How does one small protein grip a surface that mixes exposed backbone, oily side chains and positive charges? Backbone needs precisely placed hydrogen bonds, oily groups need close-fitting cover, and charges give up their water reluctantly. All three occur at this helix-and-strand site on [ribosomal protein bS18]-alanine N-acetyltransferase from Desulfobacter sp., the target of our 121-residue nanobody. Every structure and outcome here is a model's prediction, plausible but untested by experiment.

Target sequence: MSNDNARNYAVRHHSPAKSKDIIGYICYRVFSDKMHILKVAVALEWRGKGIASWLINACLKRTVKIGVGAAFLEVRCSSISAVKLYLKLGFDIVEKRKNYYLNPKEDASVMTRTLKEES

Starting nanobody: QVQLVETGGGSVQAGDSLTLSCAASERISSDDPIGWYRQVPGKEREPVAALLGGGGGTNYADSVEGRFTISRDNAKNTMYLRMSSLKPEDTAVYYCAAGRYDSGGYIDLYWGQGTQVTVSS

Structure prediction before any mutation:
């Protein structure tokens, strides 16, 4: 039986004319002192507006406060914009996992960032 | 509900400076992200500057880097955009934005009403 330690953060857009809309989310797990980012998604209309950076950074800062020392993730090697985003956020590519993805088959880049609390 | 109110917009000449302010009706944590966006009629709202919070640094659009500076004054619960060396291309409605983390696993995105900046050549 899997342990459901998955956590989610979502960005809700507040509009005077509408109820709240979810425009992006991040799914992750925390094991021991590590955070595993499972998915980051942003609604099509909101892409290119920095929402993913907000989500990822906010999550990293909050998990550092509970003692998390590292974060890691997998991304398609061909996902140039995603790789650039994570590099800009302080992740490094540390490993490649062959044929990790399907449809189409593709290697994953494993990216990590060491986290420590800063003032 | 957090309300954001922009002030400081107006009409200026190319080369001038202008500082926008955005006051929040409720406290926004120094760990929460804040930003400025702008919109020209008929185009998508685009990011201009962001302060990622908690020492996460700043991001600027390429078109404004070196000319604009985002900052916040946590004691006054206010964020700022200092715009220098303004160009006609900077003409737009400017919106402040803030993310607010709540305990239920959400980051709530709030927008200000916008303030017009017009730069004449």
């Amino acid at each position: 039986m899997s342990n459901d330690n998955a956590r989610n953060y979502a960005v809700r857009h507040h509009s005077p004319a509408k109820s709240k809309d979810i425009i992006g989310y991040i799914c992750y797990r925390v094991f021991s002192d590590k955070m595993h980012i499972l998915k980051v998604a942003v609604a099509l209309e909101w892409r290119g507006k920095g929402i993913a950076s907000w989500l990822i950074n906010a999550c990293l800062k909050r998990t550092v406060k509970i003692g998390v020392g590292a974060a890691f993730l997998e991304v398609r090697c061909s996902s140039i914009s995603a790789v650039k985003l994570y590099l800009k956020l302080g992740f490094d590519i540390v490993e490649k996992r062959k044929n990790y993805y399907l449809n189409p088959k593709e290697d994953a880049s494993v990216m990590t960032r060491t986290l420590k609390e800063e003032s | 509900q957090v309300q954001l109110v922009e002030t400081g917009g107006g009409s200026v000449q190319a080369g001038d400076s202008l500082t926008l302010s955005c006051a929040a009706s409720e406290r926004i944590s120094s760990d929460d992200p804040i930003g400025w966006y702008r919109q020209v009629p008929g185009k998508e709202r685009e990011p201009v500057a962001a302060l990622l919070g908690g020492g996460g640094g700043t991001n600027y659009a390429d078109s404004v880097e070196g000319r604009f500076t985002i900052s916040r004054d946590n004691a006054k619960n206010t964020m700022y955009l200092r715009m220098s060396s303004l160009k006609p291309e900077d003409t737009a409605v400017y919106y402040c934005a803030a993310g607010r983390y709540d305990s239920g696993g959400y980051i709530d995105l709030y927008w200000g009403q916008g303030t017009q900046v017009t730069v004449s050549s």

Numbering runs sequentially along each chain, not by an antibody scheme, and residues belong to the nanobody unless marked as the target's.

At the start, the backbone of the third binding loop, CDR3, pairs with target Ala10, Arg12 and His14. Pro33 and Leu109 rest against target Trp54, while Asp31, Asp32 and Glu44 form salt bridges with target Lys65, Arg62 and Lys49, respectively. This design is our first reference. Each candidate is built from the reference, compared with it, and replaces it only if it fares better.

## Candidate 1: positions 33 and 59

What does Pro33Phe/Asn59Gln do?

Prediction: The pair is predicted to diminish binding, and the reference stands. Phe33 meets target Trp54, as proline does, and Gln59 adds a hydrogen bond to target Ser53. However, Leu109 loses its packing against target His13 and Trp46, a cost that may outweigh the new bond.

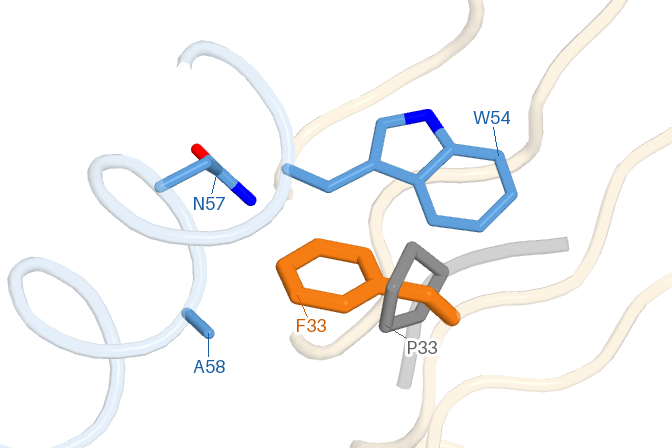
Pro33Phe with target Trp54, Asn57 and Ala58, showing the old side chain in gray, the new one in orange and target residues in blue. Only one of the repeated predictions is pictured each time, with dashes for its possible hydrogen bonds; only those that persist from model to model count as bonds in the text.

## Candidate 2: positions 101 and 109

How does Tyr101Arg/Leu109Ile fare?

Prediction: Predicted binding diminishes sharply. In the reference, Tyr101 lies against target Tyr9 and Arg62, and Leu109 against target Val11, His13, Trp46 and Trp54. The candidate cannot be placed reliably, so its contacts are unknown. Repulsion between arginines is one possible cause, and isoleucine's different branching is another.

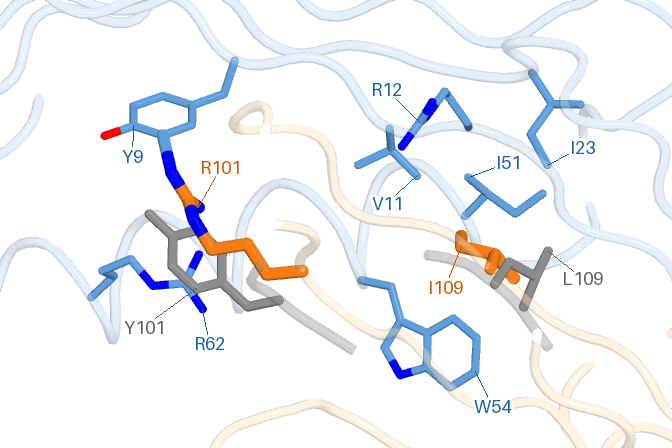
Tyr101Arg/Leu109Ile with target Tyr9, Val11, Trp54 and Arg62.

## Candidate 3: positions 99 and 102

What follows from Gly99Leu/Asp102Thr?

Prediction: These substitutions are predicted to boost binding, and both enter the reference. Gly99 only grazes target Trp54, whereas leucine presses against the ring, joined now by Tyr37, Ala50 and Ala97. Better burial of this tryptophan plausibly outweighs the losses: Asp102's salt bridge to target Arg12, Tyr106's contact with target Ile22, and Leu109's packing against target Trp46 and Trp54.

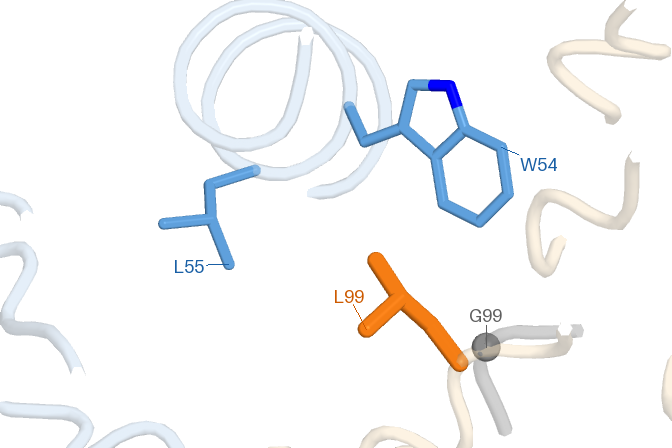
Gly99Leu with target Trp54 and Leu55.

## Candidate 4: positions 105 and 106

What is the effect of Gly105Tyr/Tyr106Glu?

Prediction: It is predicted to diminish binding greatly. Position 105 keeps its backbone hydrogen bond to target Ala10. Glu106 gains a salt bridge with target Arg12 but lacks tyrosine's packing against target Ala10. A broad ring may suit this strand better than a matching charge, though the added bulk at 105 could also matter.

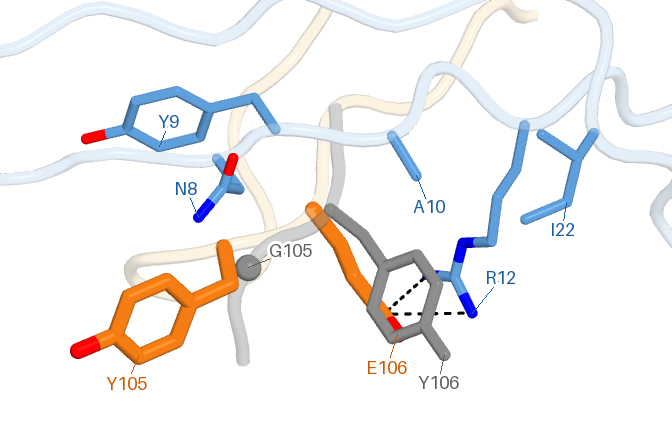
Gly105Tyr/Tyr106Glu with target Tyr9, Ala10, Arg12 and Ile22.

## Candidate 5: positions 32, 35 and 55

Where does Asp32Leu/Gly35Arg/Gly55Asn lead?

Prediction: Binding is expected to diminish. Leu32 gives up the salt bridge to target Arg62, and Asn55 finds no lasting partner. Arg35 and Leu109 come against target Trp54 while Tyr37 and Ala50 lose their hold on it, suggesting that the long arginine disturbs the packing around that ring.

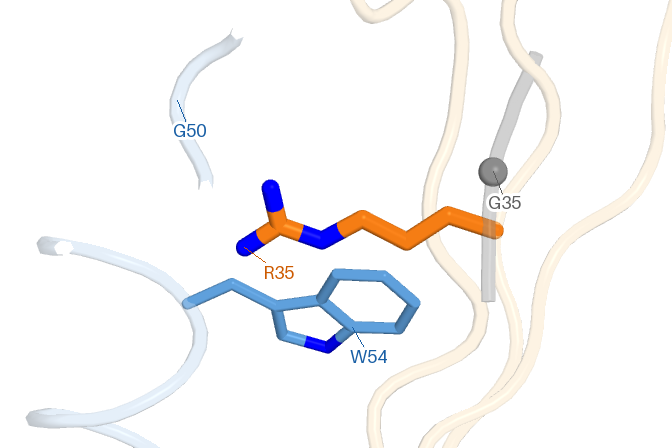
Gly35Arg with target Gly50 and Trp54.

## Candidate 6: positions 55 and 106

How does the interface respond to Gly55Thr/Tyr106Arg?

Prediction: Modelled binding is much diminished. Thr55 stays at the fringe, near target Lys61. Arg106 still lies against target Arg12, but now brings like charges together, and Gly105 loses its backbone bond to target Ala10. Repulsion may therefore compound the loss of the tyrosine ring.

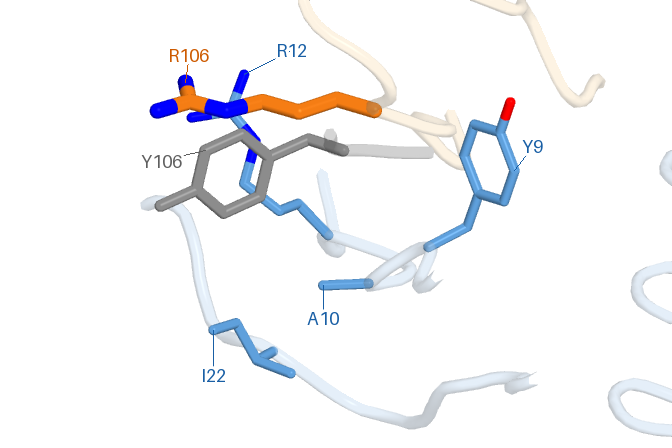
Tyr106Arg with target Tyr9, Ala10, Arg12 and Ile22.

## Candidate 7: positions 32 and 101

What happens with Asp32Gly/Tyr101Leu?

Prediction: Binding is predicted to stay about level, so neither substitution is kept. Gly32 cannot form the salt bridge to target Arg62. Leu101 retains packing against target Ala58 and Arg62, but drops tyrosine's contacts with target Tyr9 and Cys59. Gains elsewhere may compensate, including a hydrogen bond from the Gly53 backbone to target Asn57.

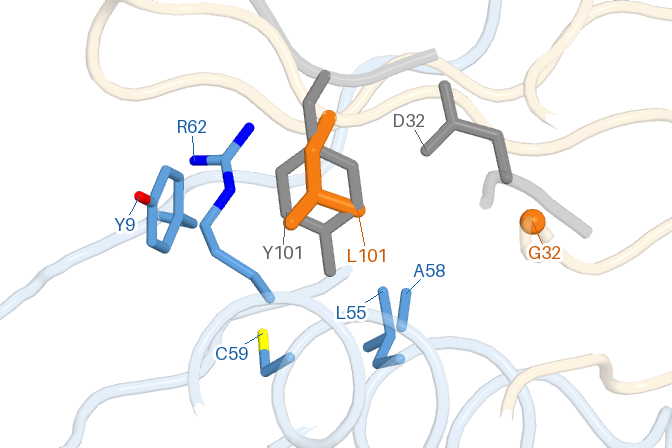
Asp32Gly/Tyr101Leu with target Tyr9, Ala58, Cys59 and Arg62.

## Candidate 8: positions 101 and 107

And what of Tyr101Leu/Ile107Leu?

Prediction: Predicted binding is essentially unchanged, as is the reference. Leu101 now touches target Tyr9 and Arg62. Leu107 preserves isoleucine's backbone bonds and packing and also reaches target Val11, while Asp32's salt bridge disappears. Both substituted positions seem to have room for another hydrophobic shape.

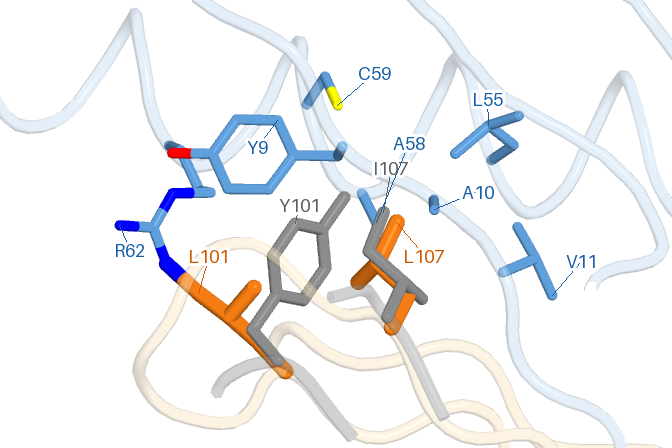
Tyr101Leu/Ile107Leu with target Tyr9, Val11, Leu55 and Arg62.

## Candidate 9: positions 31 and 33

How does Asp31Gly/Pro33Ala compare?

Prediction: This pair is predicted to diminish binding. Gly31 forfeits the salt bridge to target Lys65, and Ala33 keeps proline's contact with target Trp54 but not with target Ala58. Asp32's bridge to target Arg62 also goes. The first binding loop probably sheds too much charge pairing and packing at once.

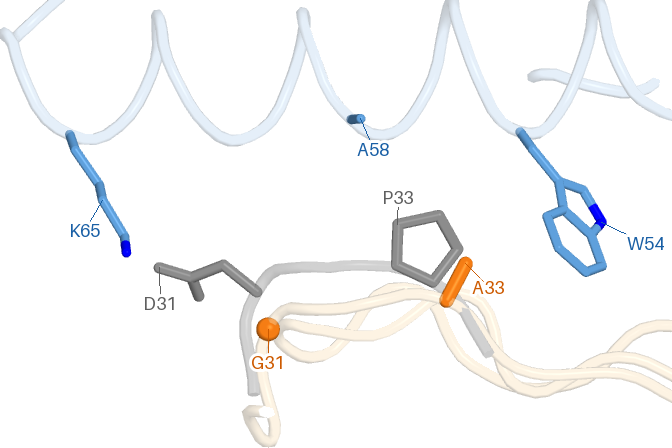
Asp31Gly/Pro33Ala with target Trp54, Ala58 and Lys65.

## Candidate 10: positions 50 and 108

What comes of Ala50Leu/Asp108Gln?

Prediction: Binding diminishes steeply in the model, which finds no dependable arrangement for the complex. In the reference, Ala50 fits against target Trp54, and Asp108 makes a salt bridge to target Arg12 and a hydrogen bond to target His14. Leucine may crowd the tryptophan, and neutral glutamine cannot supply the charge pair.

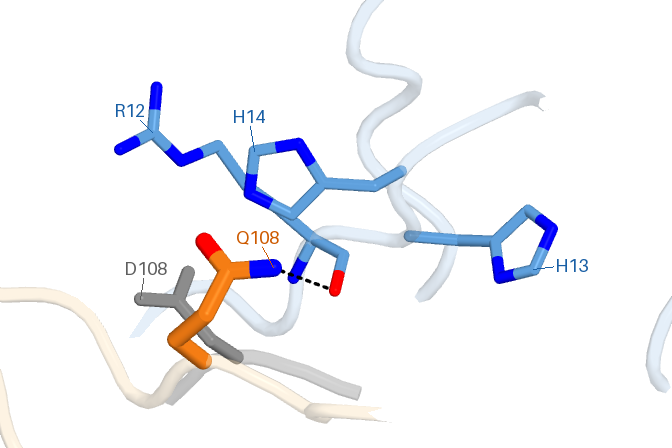
Asp108Gln with target Arg12, His13 and His14.

## Candidate 11: positions 33 and 52

What does Pro33Ser/Leu52Phe bring?

Prediction: A boost in binding is predicted, making this the reference. Ser33 keeps contact with target Trp54 and adds a hydrogen bond to it. Where Leu52 leans only on target Asn57, phenylalanine spreads across target Trp54, Asn57, Ala58 and Lys61, its flat ring apparently well suited to this helix face. Either substitution could drive the gain, which comes despite the loss of Asp32's salt bridge.

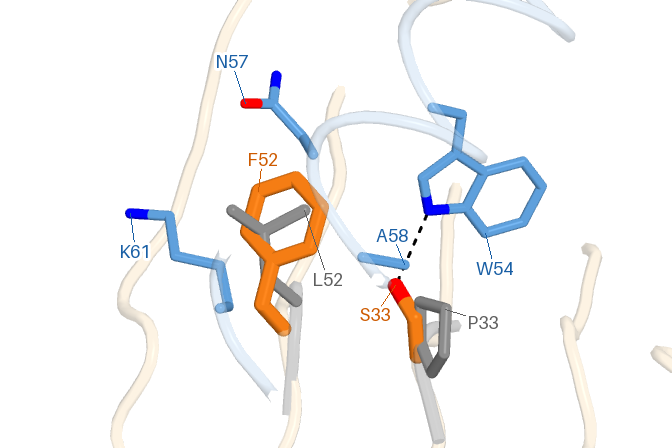
Pro33Ser/Leu52Phe with target Trp54, Asn57, Ala58 and Lys61, the previous nanobody superimposed on the new pose.

## Candidate 12: positions 35, 50 and 110

How does Gly35Pro/Ala50Gly/Tyr110Gln turn out?

Prediction: The combination is predicted to diminish binding markedly. Pro35 gains contact with target Trp54, which position 50 only brushes before and after. Yet Ser33's hydrogen bond and Tyr37's packing with that ring vanish, and Gln110 abandons tyrosine's contact with target His14. The damage could lie on the helix, the strand or both.

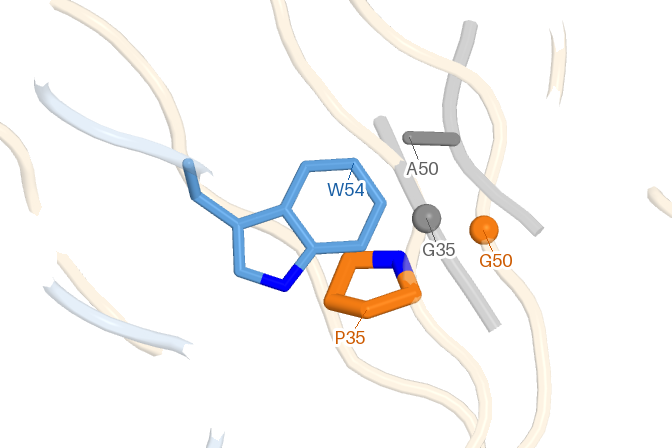
Gly35Pro/Ala50Gly with target Trp54.

## Candidate 13: positions 101 and 106

What is the result of Tyr101Lys/Tyr106Arg?

Prediction: Expected binding is severely diminished, and no trustworthy placement emerges. In the reference, Tyr101 and Tyr106 lie against target Arg62 and Arg12, respectively. Each substitution would exchange a ring for a positive charge beside an arginine, a likely liability also present in candidates 2 and 6.

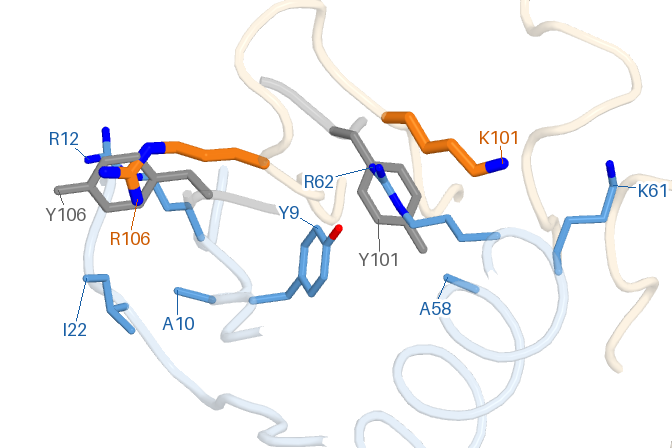
Tyr101Lys/Tyr106Arg with target Tyr9, Ala10, Arg12 and Arg62.

## Candidate 14: positions 54, 59 and 99

What does the model make of Gly54Leu/Asn59His/Leu99Phe?

Prediction: It predicts greatly diminished binding and leaves the complex's geometry uncertain. Gly54 and Asn59 are peripheral in the reference, near target Lys65 and Asn57, whereas Leu99 sits against target Trp54. Phenylalanine may be too bulky there, although losing a flexible glycine could also distort the second binding loop.

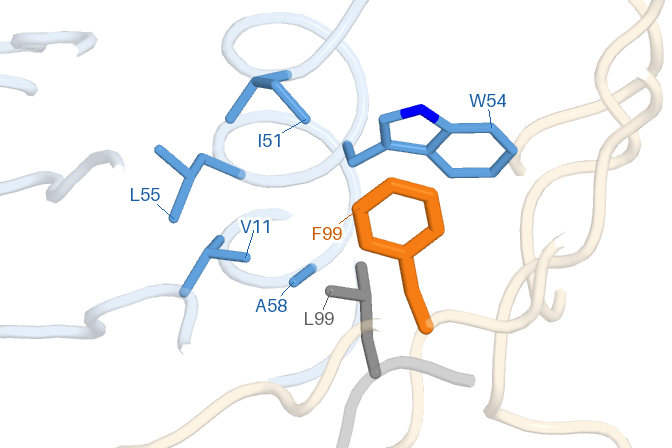
Leu99Phe with target Val11, Ile51, Trp54, Leu55 and Ala58.

## Candidate 15: positions 33, 50 and 110

How does Ser33Met/Ala50Tyr/Tyr110Glu perform?

Prediction: Together these are predicted to diminish binding substantially. Met33 touches target Trp54 without serine's hydrogen bond. Tyr50 merely skims target Gly50, and Glu110 retains little of tyrosine's contact with target His14. Ile107 and Trp111 also lose their packing against target Leu55 and His13, respectively, hinting at a wider loosening.

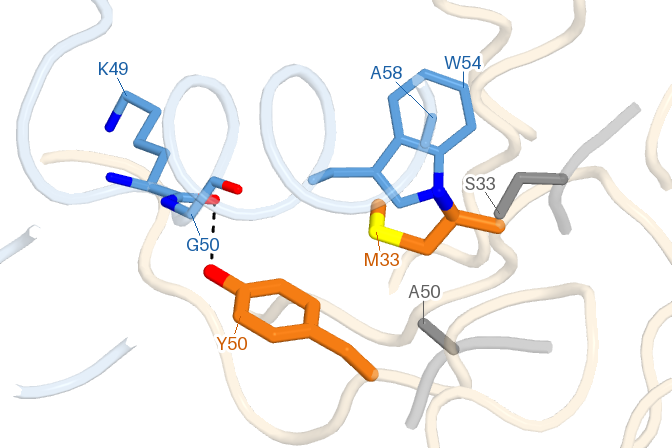
Ser33Met/Ala50Tyr with target Lys49, Gly50, Trp54 and Ala58.

## Candidate 16: positions 105, 106 and 109

What happens with Gly105Asp/Tyr106Ser/Leu109Glu?

Prediction: Computed binding diminishes sharply, with no reliable structure to inspect. Serine would remove the ring that covers target Ala10 and Arg12. Glutamate would put a charge where Leu109 nestles against target His13 and Trp54, probably a costly place to shed water.

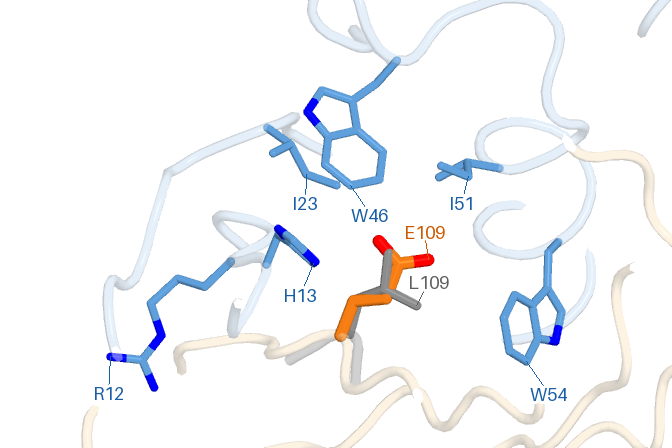
Leu109Glu with target His13, Trp46, Ile51 and Trp54, the candidate superimposed on the reference pose.

## Candidate 17: positions 101, 104 and 105

Where does Tyr101Phe/Gly104Asp/Gly105Asp lead?

Prediction: The trio is predicted to boost binding and joins the reference. Phe101 keeps tyrosine's contacts with target Tyr9, Cys59 and Arg62 and adds target Ala58. Position 104, previously unengaged, now lightly touches target Asn8 and Tyr9, and Asp105 preserves the backbone bond to target Ala10. Snugger ring packing or added negative charge near a basic surface could explain the gain, though neither aspartate forms a salt bridge. Asp105's presence here suggests that candidate 16 suffers mainly from its other substitutions.

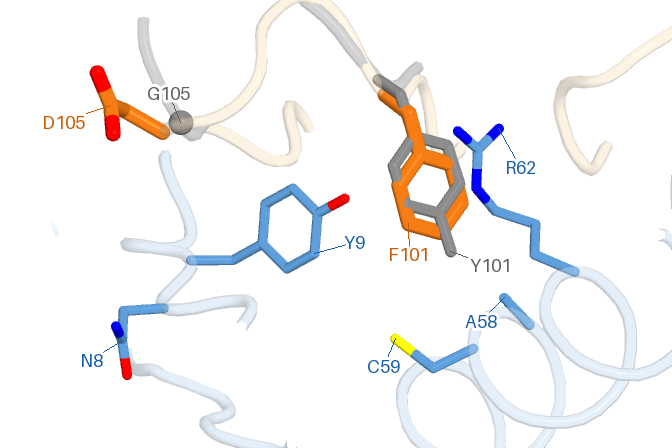
Tyr101Phe/Gly105Asp with target Asn8, Tyr9, Ala58, Cys59 and Arg62.

## What this target wants

Candidate 17 is the best design overall and is predicted to bind far better than the start. It carries Pro33Ser/Leu52Phe/Gly99Leu/Tyr101Phe/Asp102Thr/Gly104Asp/Gly105Asp.

Final nanobody: QVQLVETGGGSVQAGDSLTLSCAASERISSDDSIGWYRQVPGKEREPVAALFGGGGGTNYADSVEGRFTISRDNAKNTMYLRMSSLKPEDTAVYYCAALRFTSDDYIDLYWGQGTQVTVSS

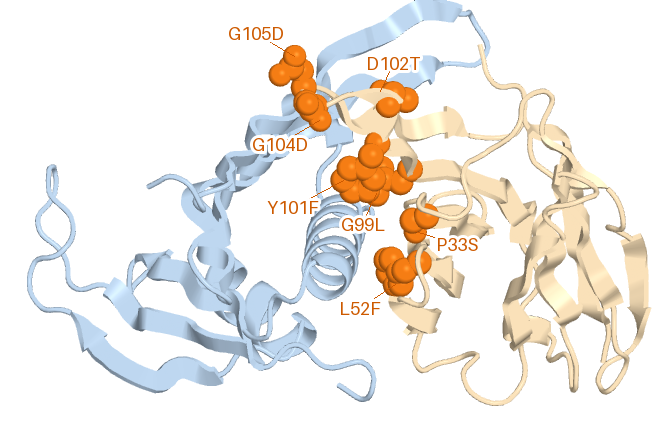
The whole final complex, with the target in pale blue, the nanobody in pale orange and side chains that differ from the start as orange spheres.

Because substitutions come in groups, lessons about single positions remain inferences. On the helix, the predictions favor a fitted enclosure for target Trp54: leucine at 99, an aromatic ring at 52 and a small hydrogen-bonding serine at 33, supported by Tyr37, Ala97 and Leu109. Nearby, Gly35 and Ala50 seem best left alone, since every candidate that alters them fares worse. Position 101 suits an uncharged, hydrophobic side chain, with phenylalanine in the best design and leucine apparently tolerated.

Along the strand, the predictions favor backbone pairing through positions 105, 107 and 109, with aliphatic side chains at 107 and 109, specifically leucine at the latter. They also favor tyrosines at 106 and 110 to cover target Arg12 and His14.

Acidic residues at 31, 44 and 108 pair with target Lys65, Lys49 and Arg12, while the starting salt bridges from 32 and 102 appear dispensable. The choices to avoid, on these predictions, are positive charge at 101 or 106, an acid at 109, extra bulk at 35 or 50, and giving up the ring at 106, even in exchange for a salt bridge.